Client: The target is a DUF4296 domain-containing protein from Fluviicola: MKIILFIALLVLTQSCHDGLEGLQKPDNLIPKTEMIDLMTDIYILEAHISNTYTTVNRYYKVMNASGRAYLKSKNITEKQYEDSYIYYNGTKEEFKFIIDKVQENLQKKSIEMQKKS

The starting nanobody, numbered sequentially like the target, is: EVQLVESGGGLVQPGGSLRLSCAASGFTSDFNMESWVRQAPGKGLEWVATIIEDTDFIDYVDSVKGRFTISRDNAKKSLYLQMNSLRAEDTAVYYCAKIEIVSGLRLYRGQGTLVTVSS

Predicted complex (target, then binder):
């Protein structure tokens, strides 16, 4: 997985040379609600991997392999996820809504973990 | 319902071998990321090895490369760690760990099995 989190920002410069136009809705766009859930799961997975695999090279190898396996387990191709991510990231209102919901989900999970311990 | 049970630990001399097993039950996820971690006396947890099902991914901490082999038997729902050329610094409680993603991410760890490498 080349662009689950970190590399996605670097790839965006390739498709849109100085225009606000040109972002097209992909044919197989992941619905917003599902996208929020996927991003939440991927963020939590990334946090676990970052905490467990402390060298940059090992982090990248483990994150790339586990992210691919996770998306496969959801019957989502890497291209579908990448295309959907780029689309939502390029639409300011949608991106803010999605990120706010992901942050809410992460906060809820943090509170639940504190109550258990 | 969900269980991870380690076995195969024991006392062994330096240079010896042991094979650890971890039996898993109650898991329903199609995502399988499994690891061995260990805790030496008075120390924190150290990651040892990881295998990710449905990929060719296997990786090890540098100190055990060439000596330890992680493997999985999908039919038996079991994870293994073959430990060869054991050294005193390998003495630890060894745990198997599994990540399941069903409705959110859950991390499971077994009770551990003690490996002692001593003359």
């Amino acid at each position: 997985m080349k662009i689950i989190l970190f590399i996605a920002l670097l790839v965006l410069t390739q498709s849109c040379h100085d225009g606000l136009e040109g972002l097209q809705k992909p044919d197989n766009l992941i619905p917003k609600t599902e996208m929020i859930d996927l991003m939440t799961d991927i963020y939590i997975l990334e946090a676990h991997i970052s905490n467990t695999y402390t060298t940059v090279n090992r982090y990248y190898k483990v994150m790339n392999a586990s992210g691919r396996a996770y998306l496969k387990s959801k019957n989502i191709t890497e291209k579908q996820y990448e295309d959907s991510y780029i689309y939502y990231n390029g639409t300011k209102e949608e991106f803010k809504f999605i990120i706010d919901k992901v942050q809410e989900n992460l906060q809820k999970k943090s509170i639940e973990m504190q109550k258990k311990s | 319902e969900v269980q991870l049970v380690e076995s195969g630990g024991g006392l062994v001399q330096p240079g010896g071998s042991l094979r650890l097993s971890c039996a898993a039950s109650g898991f329903t996820s199609d995502f399988n990321m499994e690891s061995w971690v260990r805790q030496a006396p008075g120390k924190g947890l150290e990651w040892v090895a990881t295998i990710i099902e449905d990929t060719d991914f296997i990786d090890y901490v540098d100190s055990v490369k060439g000596r330890f082999t992680i493997s999985r038997d999908n039919a038996k729902k079991s994870l293994y760690l073959q430990m060869n050329s054991l050294r005193a610094e390998d003495t630890a409680v060894y745990y198997c760990a599994k990540i399941e993603i069903v409705s959110g991410l859950r991390l499971y760890r077994g009770q551990g099995t003690l490996v002692t490498v001593s003359s």

Consultant: Every structure and effect here is a computed prediction, not a measurement.

Client: Is the nanobody variant F31L with V102T beneficial, detrimental or neutral?

Consultant: Detrimental, by prediction. The binder's F31, in CDR1, rests against target S66, A69 and Y70, while its V102 grazes target K74. Leucine may cover that patch less well than a ring, but the variant has no reliable pose. The start remains our template, the best design so far.

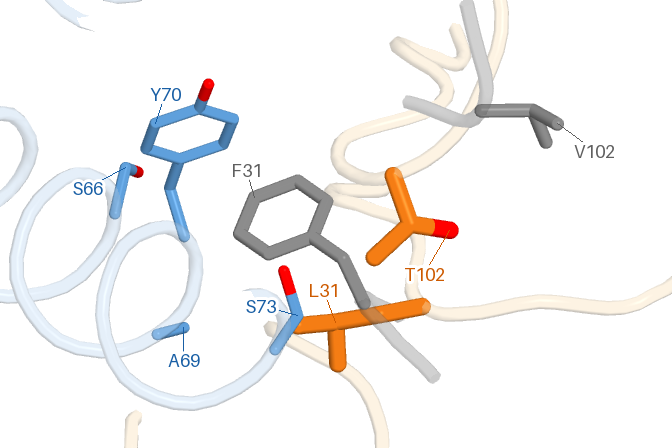
F31L and V102T, with old side chains gray and new ones orange, beside target S66, A69, Y70 and S73 in blue. Only one of the repeated predictions is pictured each time, with dashes for its possible hydrogen bonds; only those that persist from model to model count as bonds in the text.

Client: Does D30L with S35A hurt or help binding?

Consultant: It hurts predicted binding badly. These CDR1 residues only brush target S73 and Y53, respectively, and the variant cannot be placed confidently. Such light contacts don't explain the loss.

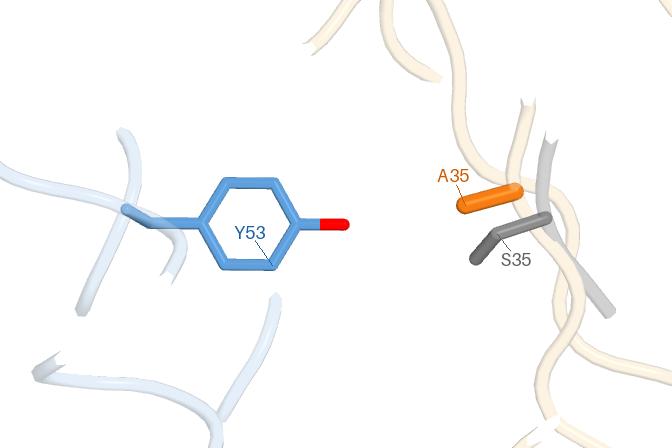
S35A beside target Y53.

Client: Does I99S with G104R leave affinity intact?

Consultant: No, predicted affinity drops sharply. In CDR3, I99 leans on target H48, and G104 skims target D41 and K109. The new contacts are uncertain, but serine offers less packing surface, and arginine may not fit where glycine does.

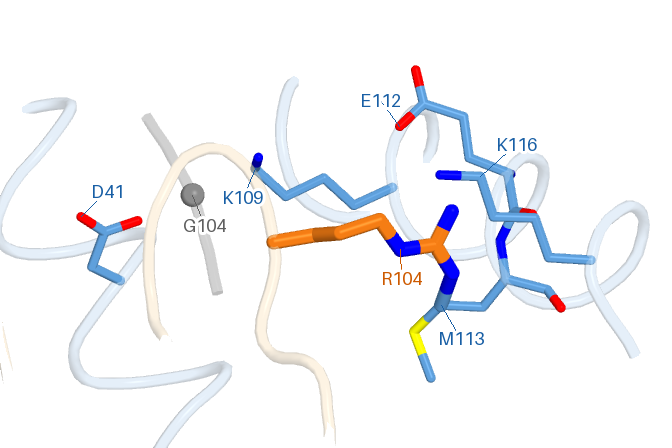
G104R near target D41, K109, E112, M113 and K116.

Client: In what direction, if any, would F31V with L105F move binding?

Consultant: Steeply downward in the prediction, leaving no dependable pose. Valine may underfill the space of binder F31, while phenylalanine may crowd target I44 and L45, where binder L105 sits. Either swap could be responsible.

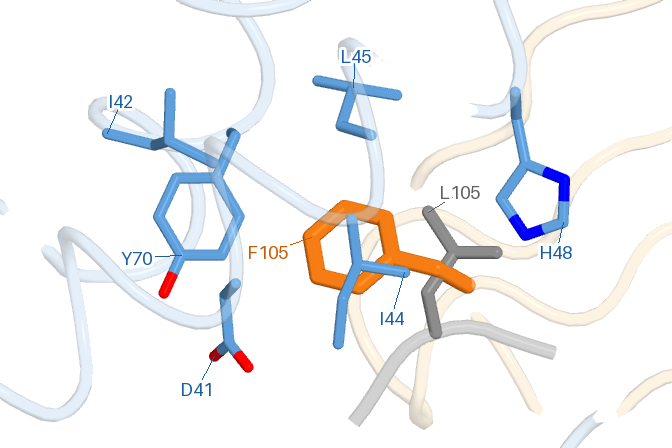
L105F near target D41, I44, L45, H48 and Y70.

Client: Is I52T with S103N a stronger binder than the template?

Consultant: No, it is predicted to be far weaker. I52 in CDR2 lies against target A65 and S66, whereas binder S103 hardly reaches target K109. A smaller, polar threonine may weaken the packing, though the variant's placement is unclear.

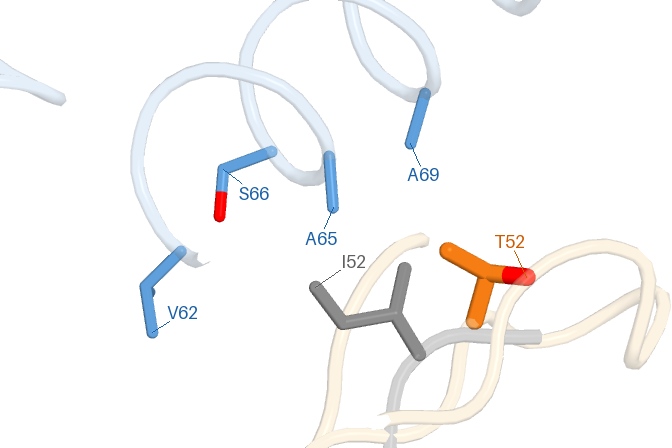
I52T beside target V62, A65, S66 and A69.

Client: How would you label I52L with L105Q?

Consultant: Strongly detrimental, as computed, with no trustworthy pose. Leucine changes the shape facing target A65 and S66, and glutamine puts a polar amide at the position facing target I44 and L45. Both could spoil a hydrophobic fit.

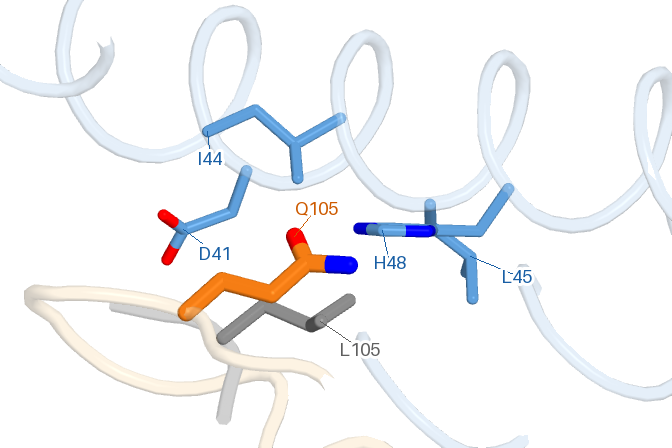
L105Q near target D41, I44, L45 and H48.

Client: Does I52F with I101V help or hurt?

Consultant: It is expected to hurt. A ring may be too bulky beside target A65 and S66, and valine trims a side chain that meets target D41 and Y70. Without a settled pose, both explanations are tentative.

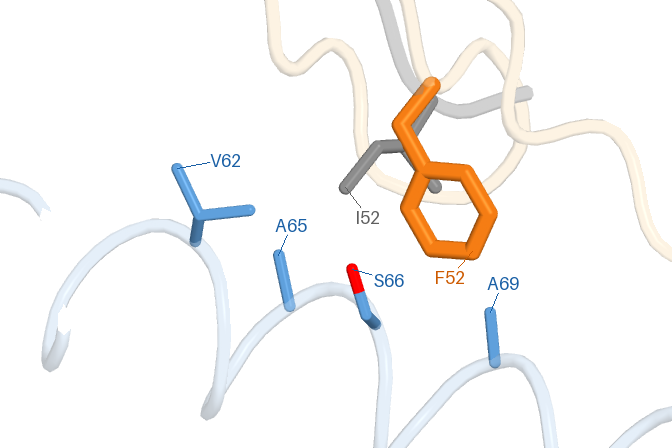
I52F beside target V62, A65, S66 and A69.

Client: Is affinity unchanged by I101D with L107F?

Consultant: No, predicted affinity increases, and this variant becomes the template. Binder D101 trades packing for a salt bridge with target K74, despite the like charge of target D41 nearby. F107 keeps leucine's contact with target H48 and adds I44. Binder F31 also gains target L45, while binder L105 leaves target I44 for packing and a backbone hydrogen bond with D41. Neither swap can take sole credit.

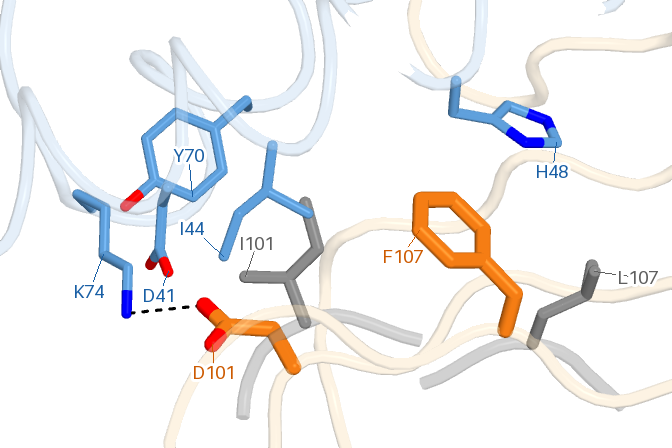
I101D and L107F with target D41, I44, H48, Y70 and K74.

Client: Which way, if any, does G104D with F107L move binding?

Consultant: Downward, as modelled. Where glycine made little contact, D104 forms a salt bridge with target K116. However, L107 loses target I44 and only grazes H48, and binder D101 loses its bridge to target K74. The new contacts apparently fail to compensate.

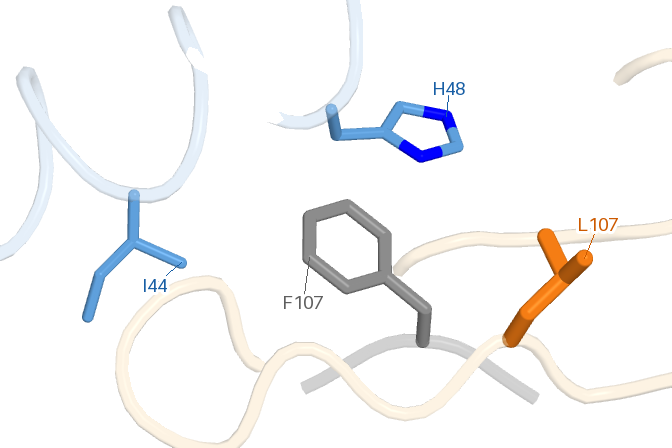
F107L beside target I44 and H48.

Client: Does M33A with D59Y bind more strongly than the template?

Consultant: No, far more weakly by prediction, and its pose is unresolved. Binder M33 nestles against target I49, Y53 and S66, and binder D59 pairs with target R58. Alanine lacks the reach and tyrosine the charge, so both anchors probably suffer.

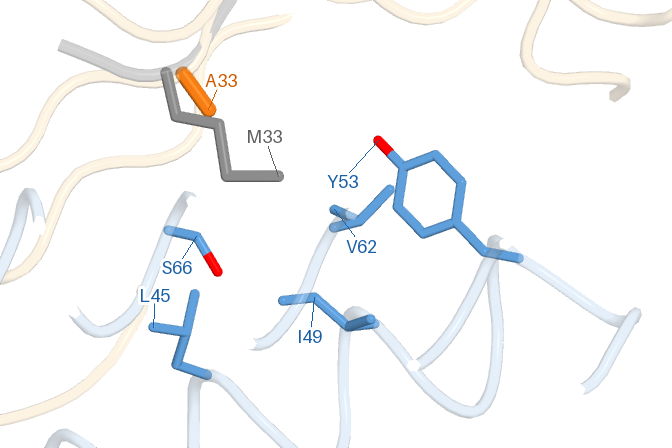
M33A, laid onto the template's pose, near target L45, I49, Y53, V62 and S66.

Client: Is F31Y with D54W beneficial, detrimental or neutral?

Consultant: Very detrimental in the prediction. Y31 retains target A69 and Y70 and hydrogen-bonds to S66, but loses L45. W54 presses against target K72, which aspartate scarcely reached. Binder D30 and M33 lose packing with target S73 and S66, respectively, suggesting that the larger residues unsettle CDR1.

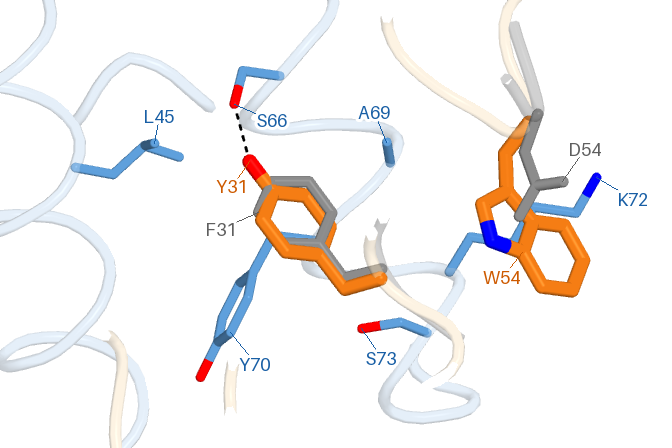
F31Y and D54W with target L45, S66, A69, Y70, K72 and S73.

Client: Would F31L with L105R hurt or help?

Consultant: It hurts greatly, as computed, and no convincing pose emerges. Binder F31 and L105 both cover target L45 and Y70. Removing a ring and adding a charge probably suits that hydrophobic patch poorly, even with target D41 close by.

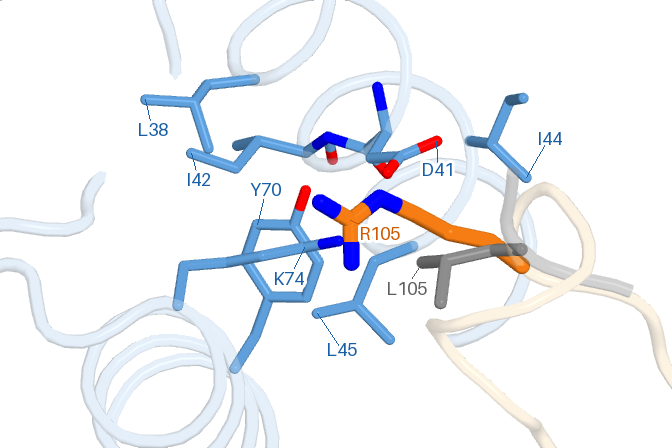
L105R, laid onto the template's pose, near target D41, I44, L45 and Y70.

Client: Does T55V with F107E leave affinity as it is?

Consultant: No, predicted affinity rises, and both swaps join the template. Threonine only skimmed target A65 and A69, whereas V55 in CDR2 settles against A65, R68 and A69. E107 gives up target I44 and most contact with H48, while binder V102 gains target D41 and L45, and binder D54 gains a backbone hydrogen bond to target K72. Valine's extra methyl plausibly suits the alanines, but its effect isn't isolated.

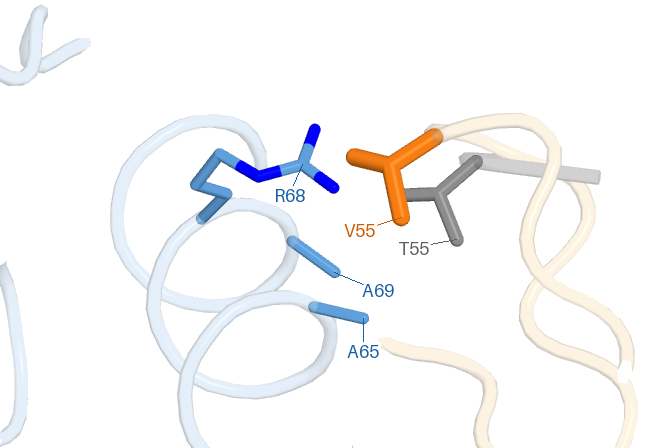
T55V beside target A65, R68 and A69.

Client: In what direction, if any, does V102N with L105Y take binding?

Consultant: Downward, by prediction. N102 loses valine's hold on target D41, L45 and Y70. Y105 takes over that patch, keeps target I44 and makes a backbone hydrogen bond to H48, yet seemingly cannot replace two aliphatic side chains.

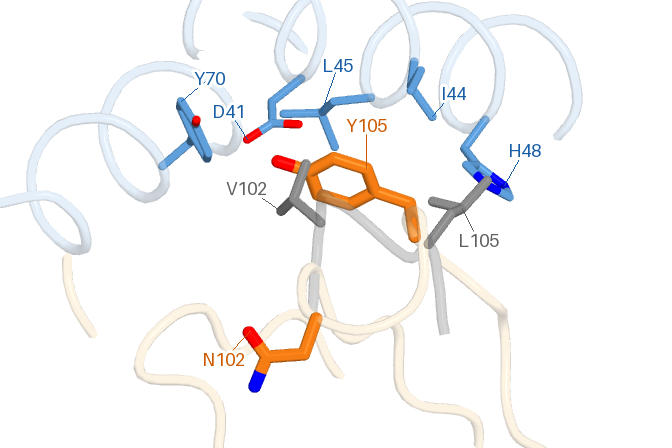
L105Y and V102N with target D41, I44, L45, H48 and Y70.

Client: Is F31V with S103V stronger than the template?

Consultant: No, it is modelled as much weaker. V31 loses target A69 and Y70, and V103 forfeits serine's hydrogen bond to target K109. Binder V102 also slips off target D41 and L45. New hydrogen bonds from binder N32 to target S66 appear insufficient.

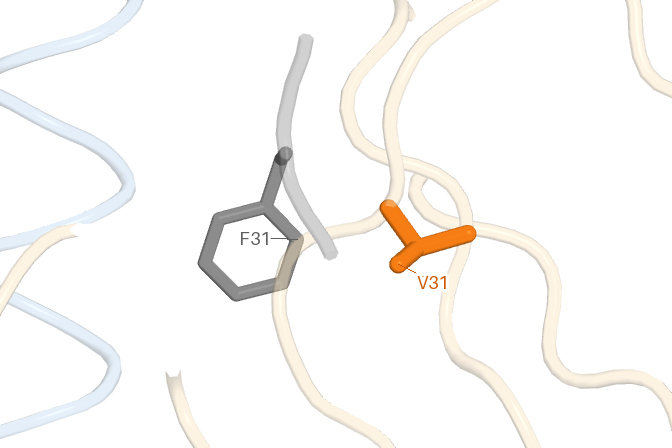
F31V, with the template laid onto the variant's pose.

Client: What label fits M33R with R106K?

Consultant: Severely detrimental, according to the prediction. R33 merely brushes target I49 and Y53, where methionine packed, and neither residue at binder position 106 makes lasting contact. A charge in a hydrophobic site is the likelier cause, though the swaps aren't separated.

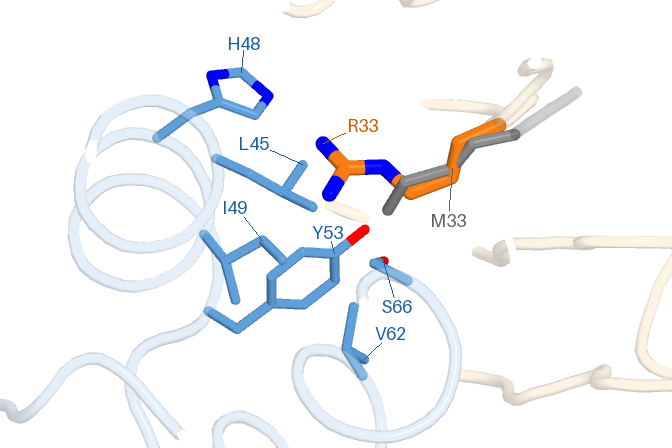
M33R near target L45, H48, I49, Y53, V62 and S66.

Client: Which design ranks highest?

Consultant: The one carrying T55V, I101D and L107E relative to the start. It is predicted to bind far better, with moderate confidence in its interface: EVQLVESGGGLVQPGGSLRLSCAASGFTSDFNMESWVRQAPGKGLEWVATIIEDVDFIDYVDSVKGRFTISRDNAKKSLYLQMNSLRAEDTAVYYCAKIEDVSGLREYRGQGTLVTVSS

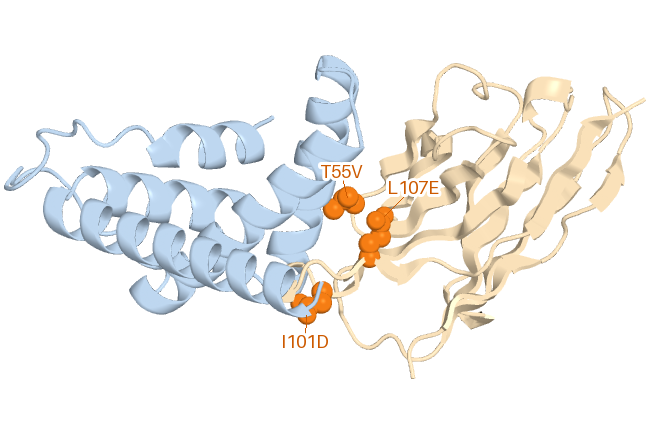
The final complex, with the target pale blue, the binder pale orange and side chains differing from the start as orange spheres.

Client: What does this target want from a binder?

Consultant: The predictions favor well-fitted hydrophobic side chains on a mostly helical surface. In CDR1, that means F31 on target A69 and Y70, and M33 on target I49 and Y53. In CDR2, I52, V55 and F57 surround target A65. In CDR3, I99, V102 and L105 cover target D41, I44, L45 and H48.

Polar contacts complete the site: binder D59 and D62 pair with target R58, and the hydroxyls of binder T50 and S103 bond to target Y53 and K109, respectively. Acidic residues are accommodated at binder positions 101 and 107, though neither is a main contact in the final design.

The predictions disfavor replacing binder F31 or I52, shrinking or charging M33, making I99 or V102 polar, and putting polar or aromatic residues at 105. Because the swaps come in pairs, each single-position preference remains an inference.